User: The target is the Fe-S cluster protector protein from Nitrospirota: MAIVHCTRCGADAEGLEQPPFPSGFGKEVQDSVCKTCWTAWEDMRVKVINEYRLNLGTPEHRTMLVNITRDFLGLKKPE

The starting design is an 81-residue minibinder: HLKEIEEFLDQLSFILSANGSKNFKKSARKIIKDYIKSKKNPKKILEIMLKELKEIRKEFPNYAKMLKSLEKEIEKLIKEQ

Backbone model:
């Protein structure tokens, strides 16, 4: 168990036990975001995909979802 | 071009984690097919993806089952080319 200073809520709270998905972005989330805030994003992510009718086969929609995710979690956008 | 494929695989892993296991194979196959549709050499792109996924599986052993399932779908797509 590790404690992170969460970029979203600002609390020092329990982080994720492993990256939530197998990539560098997943490691970034594990290092930066507490478990509670990640769970909140998981709930919101379903709503975002449905409301915007995202077709994740298109690069524009994939980039949009990544950007929305980073904004929600308080992470800086990749350069 | 290798950076583009790596970015796609990063995005794919993020997207598939949201889908859960229920429609994982169908979602993965559709997204990959849409990605390669515009490429000059889809078979070569798929072969590069397969090599990259094997390396990702070494780095993320807790995801081995998910990543092996992706590798199998890519192998099927390669045979279809």
């Amino acid at each position: 168990m590790a404690i992170v200073h969460c970029t979203r809520c600002g609390a020092d709270a329990e982080g994720l036990e492993q990256p939530p998905f197998p990539s560098g972005f997943g490691k970034e989330v594990q290092d930066s975001v507490c478990k509670t805030c990640w769970t909140a994003w998981e709930d919101m992510r379903v709503k975002v995909i449905n409301e915007y009718r995202l077709n994740l086969g298109t690069p524009e929609h994939r980039t949009m979802l990544v950007n929305i995710t980073r904004d929600f979690l308080g992470l800086k956008k990749p350069e | 071009h290798l950076k583009e494929i790596e970015e796609f695989l990063d995005q794919l892993s993020f997207i598939l984690s949201a889908n859960g296991s229920k429609n994982f194979k169908k979602s993965a196959r559709k997204i990959i097919k849409d990605y390669i549709k515009s490429k000059k050499n889809p078979k070569k792109i798929l072969e590069i993806m397969l090599k990259e996924l094997k390396e990702i599986r070494k780095e993320f052993p807790n995801y081995a089952k998910m990543l092996k399932s992706l590798e199998k779908e890519i192998e099927k797509l390669i045979k279809e080319q």

How does it sit on the target?

Advisor: All structures and binding effects here are computed rather than measured. The binder's first helix lies across the site, with Phe14 among hydrophobic target side chains and Gln11 and Ile15 against target Arg62. Its second helix reaches target Leu56 and Gly57. A binder loop carrying Phe60, Asn62 and Tyr63 meets the target's proline-rich loop, Gln18 to Ser23, with the third and fourth helices on either side. This design is the first reference, meaning the best so far, against which each step is judged.

User: Step 1 makes the replacements D10S and S17A in the first helix. Asp10 rests on target Ser23, while Ser17 only grazes target Pro20, Phe21 and Arg45. How should the variant rank in binding?

Advisor: Below the reference, by prediction. It cannot be placed on the target with confidence, so its contacts are unknown. Shortening these polar side chains may remove useful interactions, but neither replacement can be blamed separately.

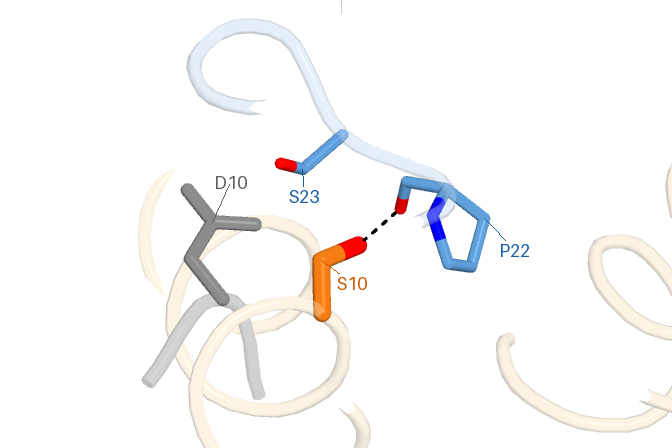
D10S beside target Pro22 and Ser23, with the old side chain gray, the new one orange and target residues blue. Dashes in these pictures mark polar contacts in a single prediction; a bond that most other predictions lack is treated as absent in the text.

User: Step 2 is I56D, in the third helix, where the binder's Ile56 just brushes target Pro22. What does it do to affinity?

Advisor: It raises predicted affinity, and I56D is carried forward. Asp56 still hardly meets Pro22, and the changes appear elsewhere. Binder Asp10 and Ser13 gain hydrogen bonds to target Ser23, and Asp10 also bonds to the backbone of target Phe25. Meanwhile binder Phe8 leaves target Arg62, and Phe14 leaves target Arg45. The binder may settle a little differently, though the contacts of Asp56 itself do not explain the gain.

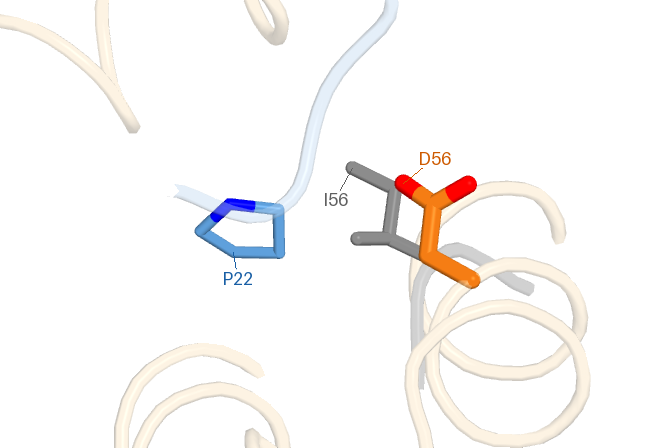
I56D shown with target Pro22.

User: Step 3 is F14R. In the first helix, Phe14 nestles among target Phe21, Phe25, Leu65, Val66 and Thr69. Does this make a better binder?

Advisor: No, it is predicted to make a far worse one, with no reliable bound arrangement. The likely reason is that arginine brings a charge into a largely nonpolar pocket, where little can compensate for the water it must shed.

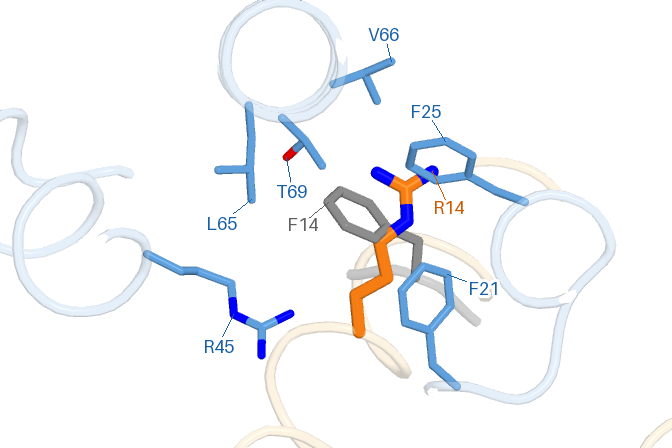
F14R among target Phe21, Phe25, Arg45, Leu65, Val66 and Thr69.

User: Step 4 is M66V, in the fourth helix, where Met66 leans on target Pro22. Would this variant lose grip?

Advisor: No, its modelled grip stays about the same, and the reference is unchanged. The shorter valine makes no lasting contact with the target. That suggests the methionine's contact adds little, perhaps because other binder residues also cover Pro22.

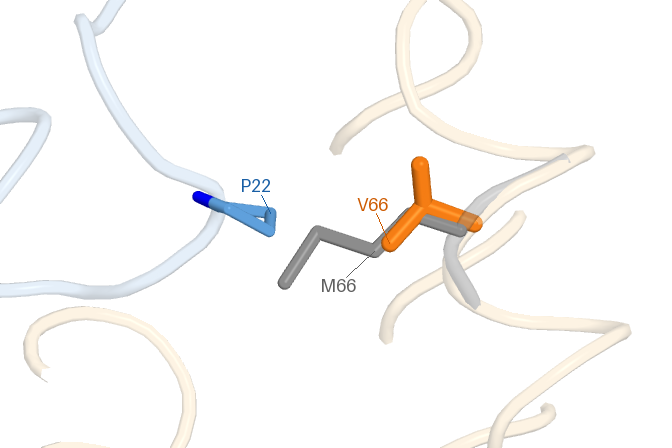
M66V shown with target Pro22.

User: Step 5 combines Q11E and S13N in the first helix. Gln11 lies against target Arg62 and hydrogen-bonds to it; Ser13 touches target Pro22 and hydrogen-bonds to target Ser23. Where does this variant rank?

Advisor: Above the reference in predicted binding, so both replacements join I56D. Glu11 forms a salt bridge with Arg62, and Asn13 stays against Pro22 while hydrogen-bonding to its backbone. Binder Tyr63 gains contact with target Pro19, although Asp10 loses its hydrogen bonds to target Ser23 and Phe25. Charge pairing and an amide that reaches the backbone are both plausible benefits, but their shares cannot be separated.

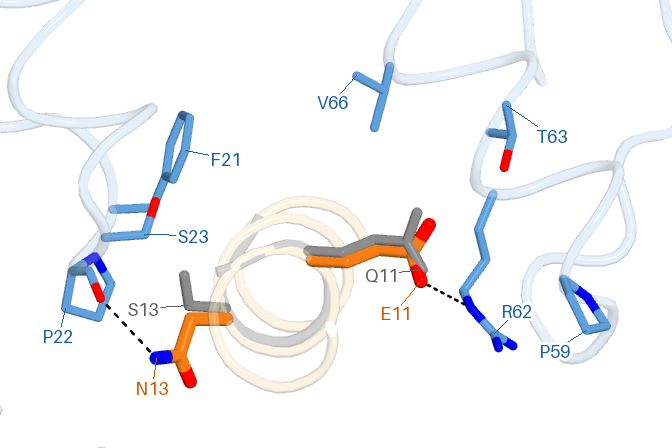
Q11E and S13N with target residues including Pro22, Ser23 and Arg62.

User: Step 6 is S27L. The binder's Ser27, in the second helix, has no consistent contact with the target. What happens to affinity?

Advisor: Computed affinity rises greatly, and S27L joins the reference. Leu27 reaches target Leu56, probably extending the hydrophobic interface where serine is too short and polar to do so. Binder Lys30 also settles against target Gly57, and Asp10 hydrogen-bonds to the backbone of target Gly24 and Phe25. Glu11 lies less snugly against target Arg62 but keeps the salt bridge.

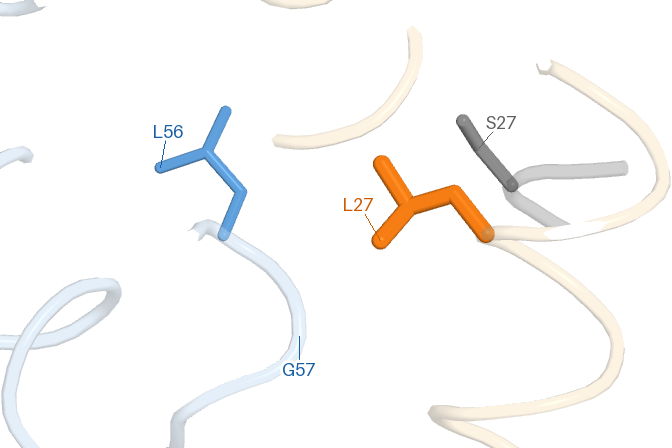
S27L shown with target Leu56 and Gly57.

User: Step 7 pairs F14M with E59D. Phe14 occupies the target's hydrophobic pocket, and Glu59, in the third helix, lies along target Lys27 in a salt bridge. Is this a better binder?

Advisor: No, a much worse one is predicted. Met14 keeps target Phe21, Phe25 and Val66 but loses Leu65 and Thr69, while Asp59 scarcely reaches Lys27. Binder Asp10 also loses its bonds to the target backbone. Methionine probably fills the pocket less fully than a ring, and aspartate seems too short for the salt bridge; either or both could be responsible.

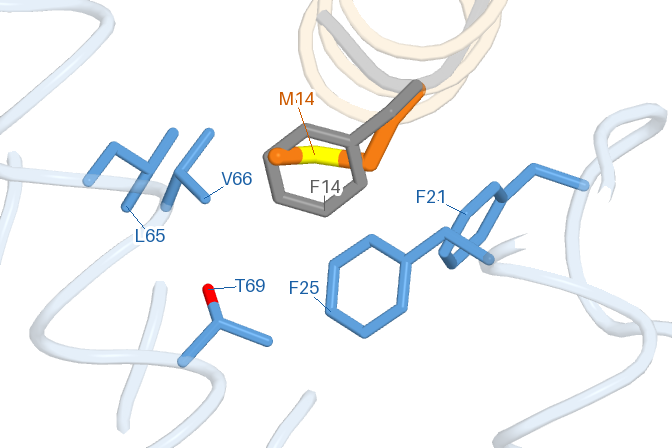
F14M among target Phe21, Phe25, Leu65, Val66 and Thr69.

User: Step 8 is F60K, in the binder's loop. Phe60 lies against target Pro19, Pro22, Ser23 and Lys27. Would the variant lose grip?

Advisor: Yes, its grip is expected to loosen sharply. Lys60 retains only Pro22, and the salt bridge from binder Glu59 to target Lys27 disappears. A broad aromatic face suits proline rings, whereas lysine likely covers them poorly and puts a positive charge near the target's own lysine.

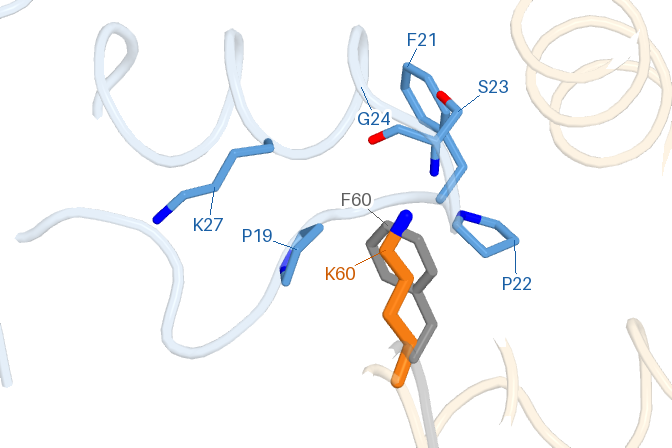
F60K with target residues including Pro19, Pro22, Ser23 and Lys27.

User: Step 9 is D34A, in the second helix, where Asp34 now only skims target Gly57. How does it rank?

Advisor: Below the reference in modelled binding. Ala34 has no persistent contact with the target. So faint a lost contact does not readily explain the drop, although a longer-range effect of removing the charge is possible.

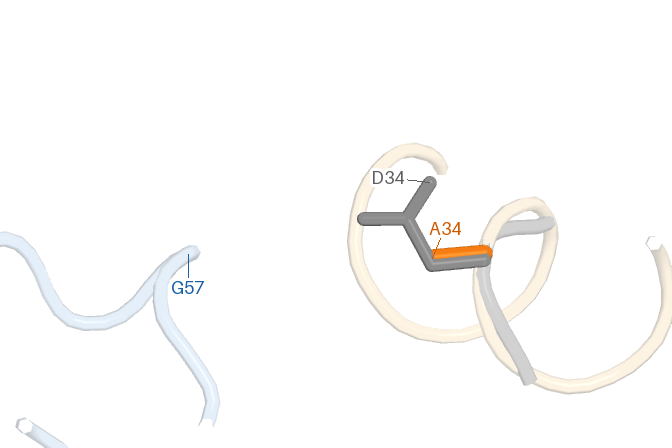
D34A shown with target Gly57.

User: Step 10 is Y63V, in the binder's loop. Tyr63 hydrogen-bonds to the backbone of target Pro19, Pro20 and Phe21, and rests against Phe21 and Pro22. What does this do to affinity?

Advisor: It reduces predicted affinity severely. Val63 touches only Pro22, and binder Asn13 loses its bond to that residue's backbone. Binder Asn62 gains a bond to the backbone of target Pro19, and Asp10 presses against target Gly24 and Phe25, but these apparently cannot compensate. The likely cause is that valine has neither tyrosine's ring nor its hydroxyl.

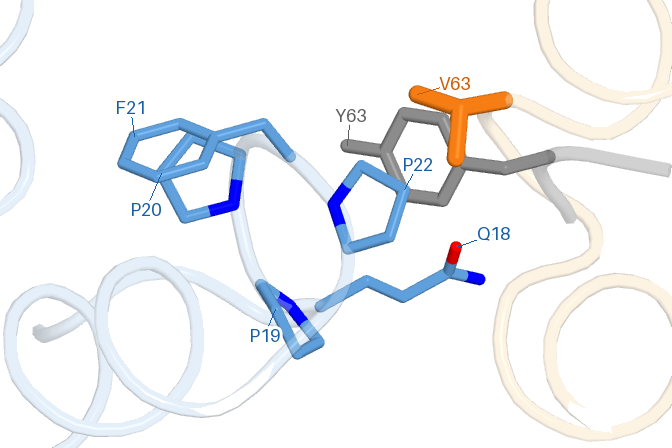
Y63V beside the target loop from Gln18 to Pro22.

User: Step 11 makes N13Y and I15M in the first helix. Asn13 touches target Pro22 and bonds to its backbone, while Ile15 sits against target Leu56 and Arg62. Does the binder improve?

Advisor: No, it is predicted to bind far worse. Met15 keeps the same partners, and Tyr13 touches Pro22 without the hydrogen bond. Binder Asp10 loses its bonds to the target backbone, and binder Leu67 comes away from Pro22. The bulky tyrosine may disturb the fit around the target loop, but a cost from methionine cannot be excluded.

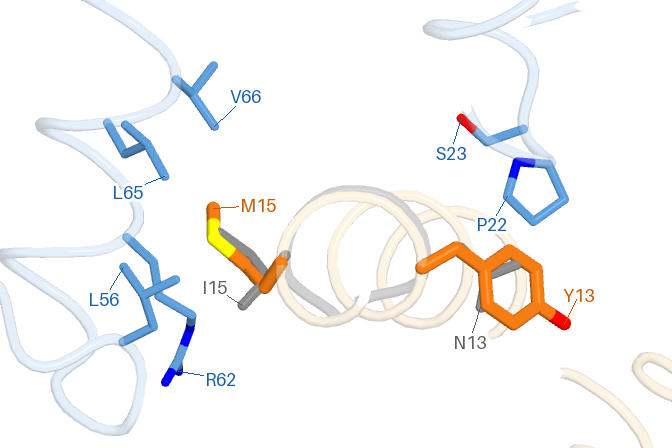
N13Y and I15M with target residues including Pro22, Leu56 and Arg62.

User: Step 12 is E11W, at the first-helix glutamate that forms a salt bridge with target Arg62. Would this one lose grip?

Advisor: Yes, its computed grip loosens greatly. Trp11 lies against target Arg62 and Val66, but the salt bridge is gone. Added surface seems a poor substitute for a complementary charge here.

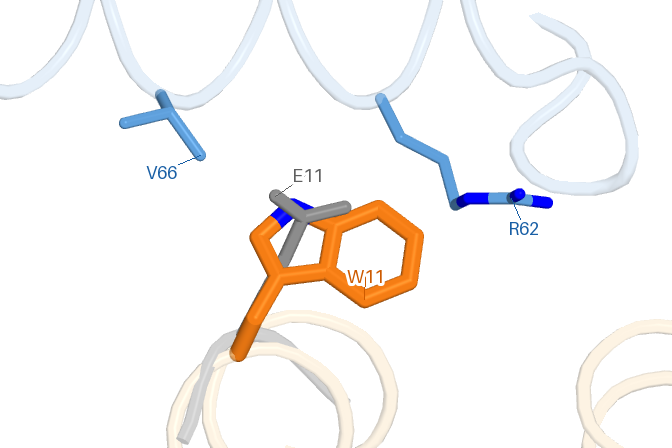
E11W beside target Arg62 and Val66.

User: Step 13 combines D10Y and A18W in the first helix. Asp10 touches target Ser23 and hydrogen-bonds to it and to the backbone of target Gly24 and Phe25. Ala18 meets target Arg45. Where does the variant rank?

Advisor: Far below the reference, by prediction. Tyr10 rests on Gly24 and Phe25 and bonds to target Glu28, giving up the aspartate's hydrogen bonds. Trp18 contacts target Arg45, Ile49 and Leu65. Lost bonds, crowding or both may outweigh the new contacts.

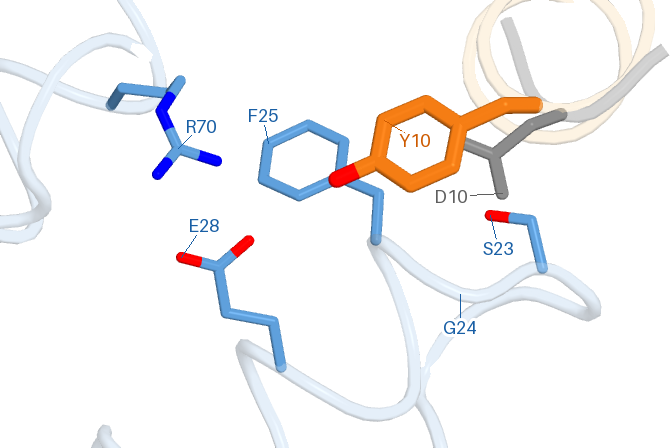
D10Y with target residues including Ser23, Gly24, Phe25 and Glu28.

User: Step 14 pairs A18L with Y63P. Binder Ala18 sits against target Arg45, and Tyr63 lies along the target loop, bonded to its backbone. What is the effect on affinity?

Advisor: Modelled affinity falls steeply. Leu18 touches target Arg45 and Leu65, while Pro63 keeps only target Pro22. The resemblance to Y63V suggests that losing tyrosine is costly again, though the leucine's effect is not isolated.

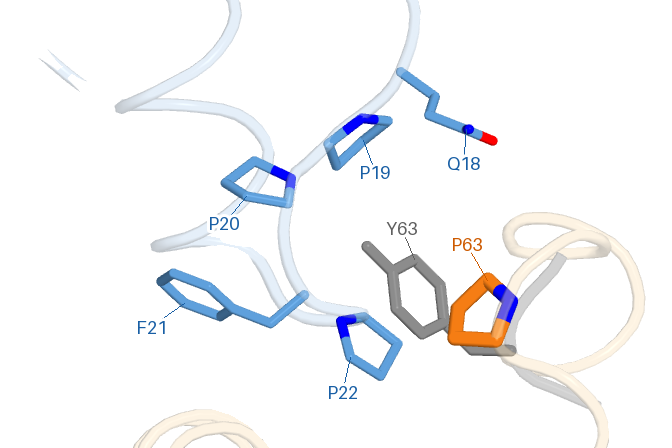
Y63P beside the target loop from Gln18 to Pro22.

User: Step 15 is A18W alone, at the same alanine next to target Arg45. Does it make a better binder?

Advisor: No, a worse one in the predictions. Here Trp18 contacts only Arg45, so its bulk gains no new partner and may be awkward to accommodate. The drop is smaller than in step 13, which suggests that D10Y adds harm in that pair.

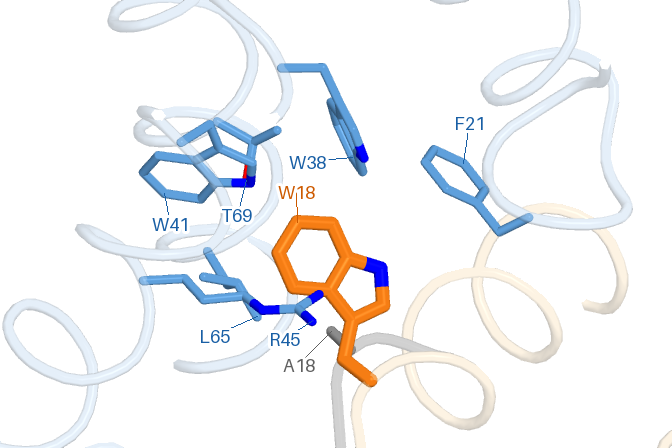
A18W with target residues including Phe21, Trp41, Arg45 and Leu65.

User: Step 16 is D10L, at the first-helix aspartate bonded to target Ser23 and the backbone of target Gly24 and Phe25. Would the variant lose grip?

Advisor: Yes, its predicted grip is much looser. Leu10 makes only glancing contact with those residues. Gly24 and Phe25 begin a target helix, where exposed backbone NH groups typically welcome a carboxylate. Leucine is similarly branched but its side chain cannot accept hydrogen bonds, which probably explains the loss.

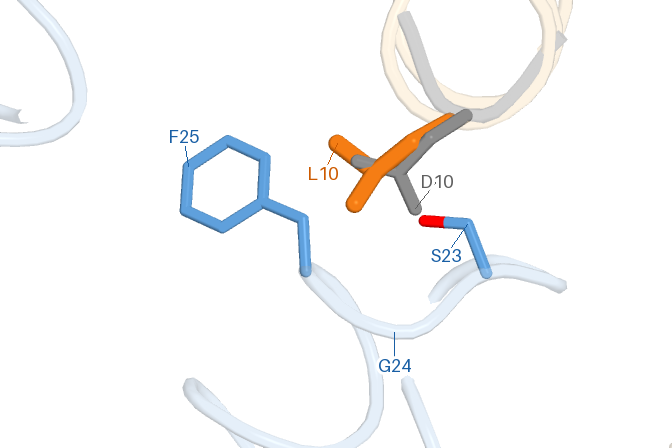
D10L beside target Ser23, Gly24 and Phe25.

User: Which design is best overall?

Advisor: The reference from step 6, carrying Q11E, S13N, S27L and I56D. It is predicted to bind far better than the start, and its interface is modelled with confidence.

Its sequence is: HLKEIEEFLDELNFILSANGSKNFKKLARKIIKDYIKSKKNPKKILEIMLKELKEDRKEFPNYAKMLKSLEKEIEKLIKEQ

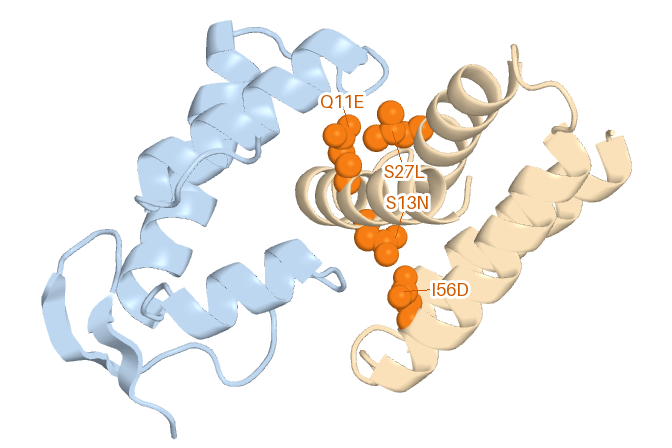
The whole final complex, with the target pale blue, the binder pale orange and side chains that differ from the start as orange spheres.

User: What does this target want from a binder?

Advisor: The predictions favor aromatic anchors: binder Phe14 in the hydrophobic pocket, Phe60 against the target's prolines, and Tyr63 bonded to that loop's backbone. They also strongly favor leucine at binder position 27, reaching target Leu56.

Around these, they favor well-matched polar groups, especially Asp10 at the start of the target helix and Glu11 opposite target Arg62. Binder Asn13 and Glu59 look useful too, though both are changed only in pairs. Aspartates at binder positions 34 and 56 are preferred for unclear reasons, while position 66 accepts either methionine or valine.

The predictions argue against swapping the aromatic anchors for positively charged or smaller residues, trading Asp10 or Glu11 for hydrophobic bulk, and putting tryptophan in place of the binder's small Ala18.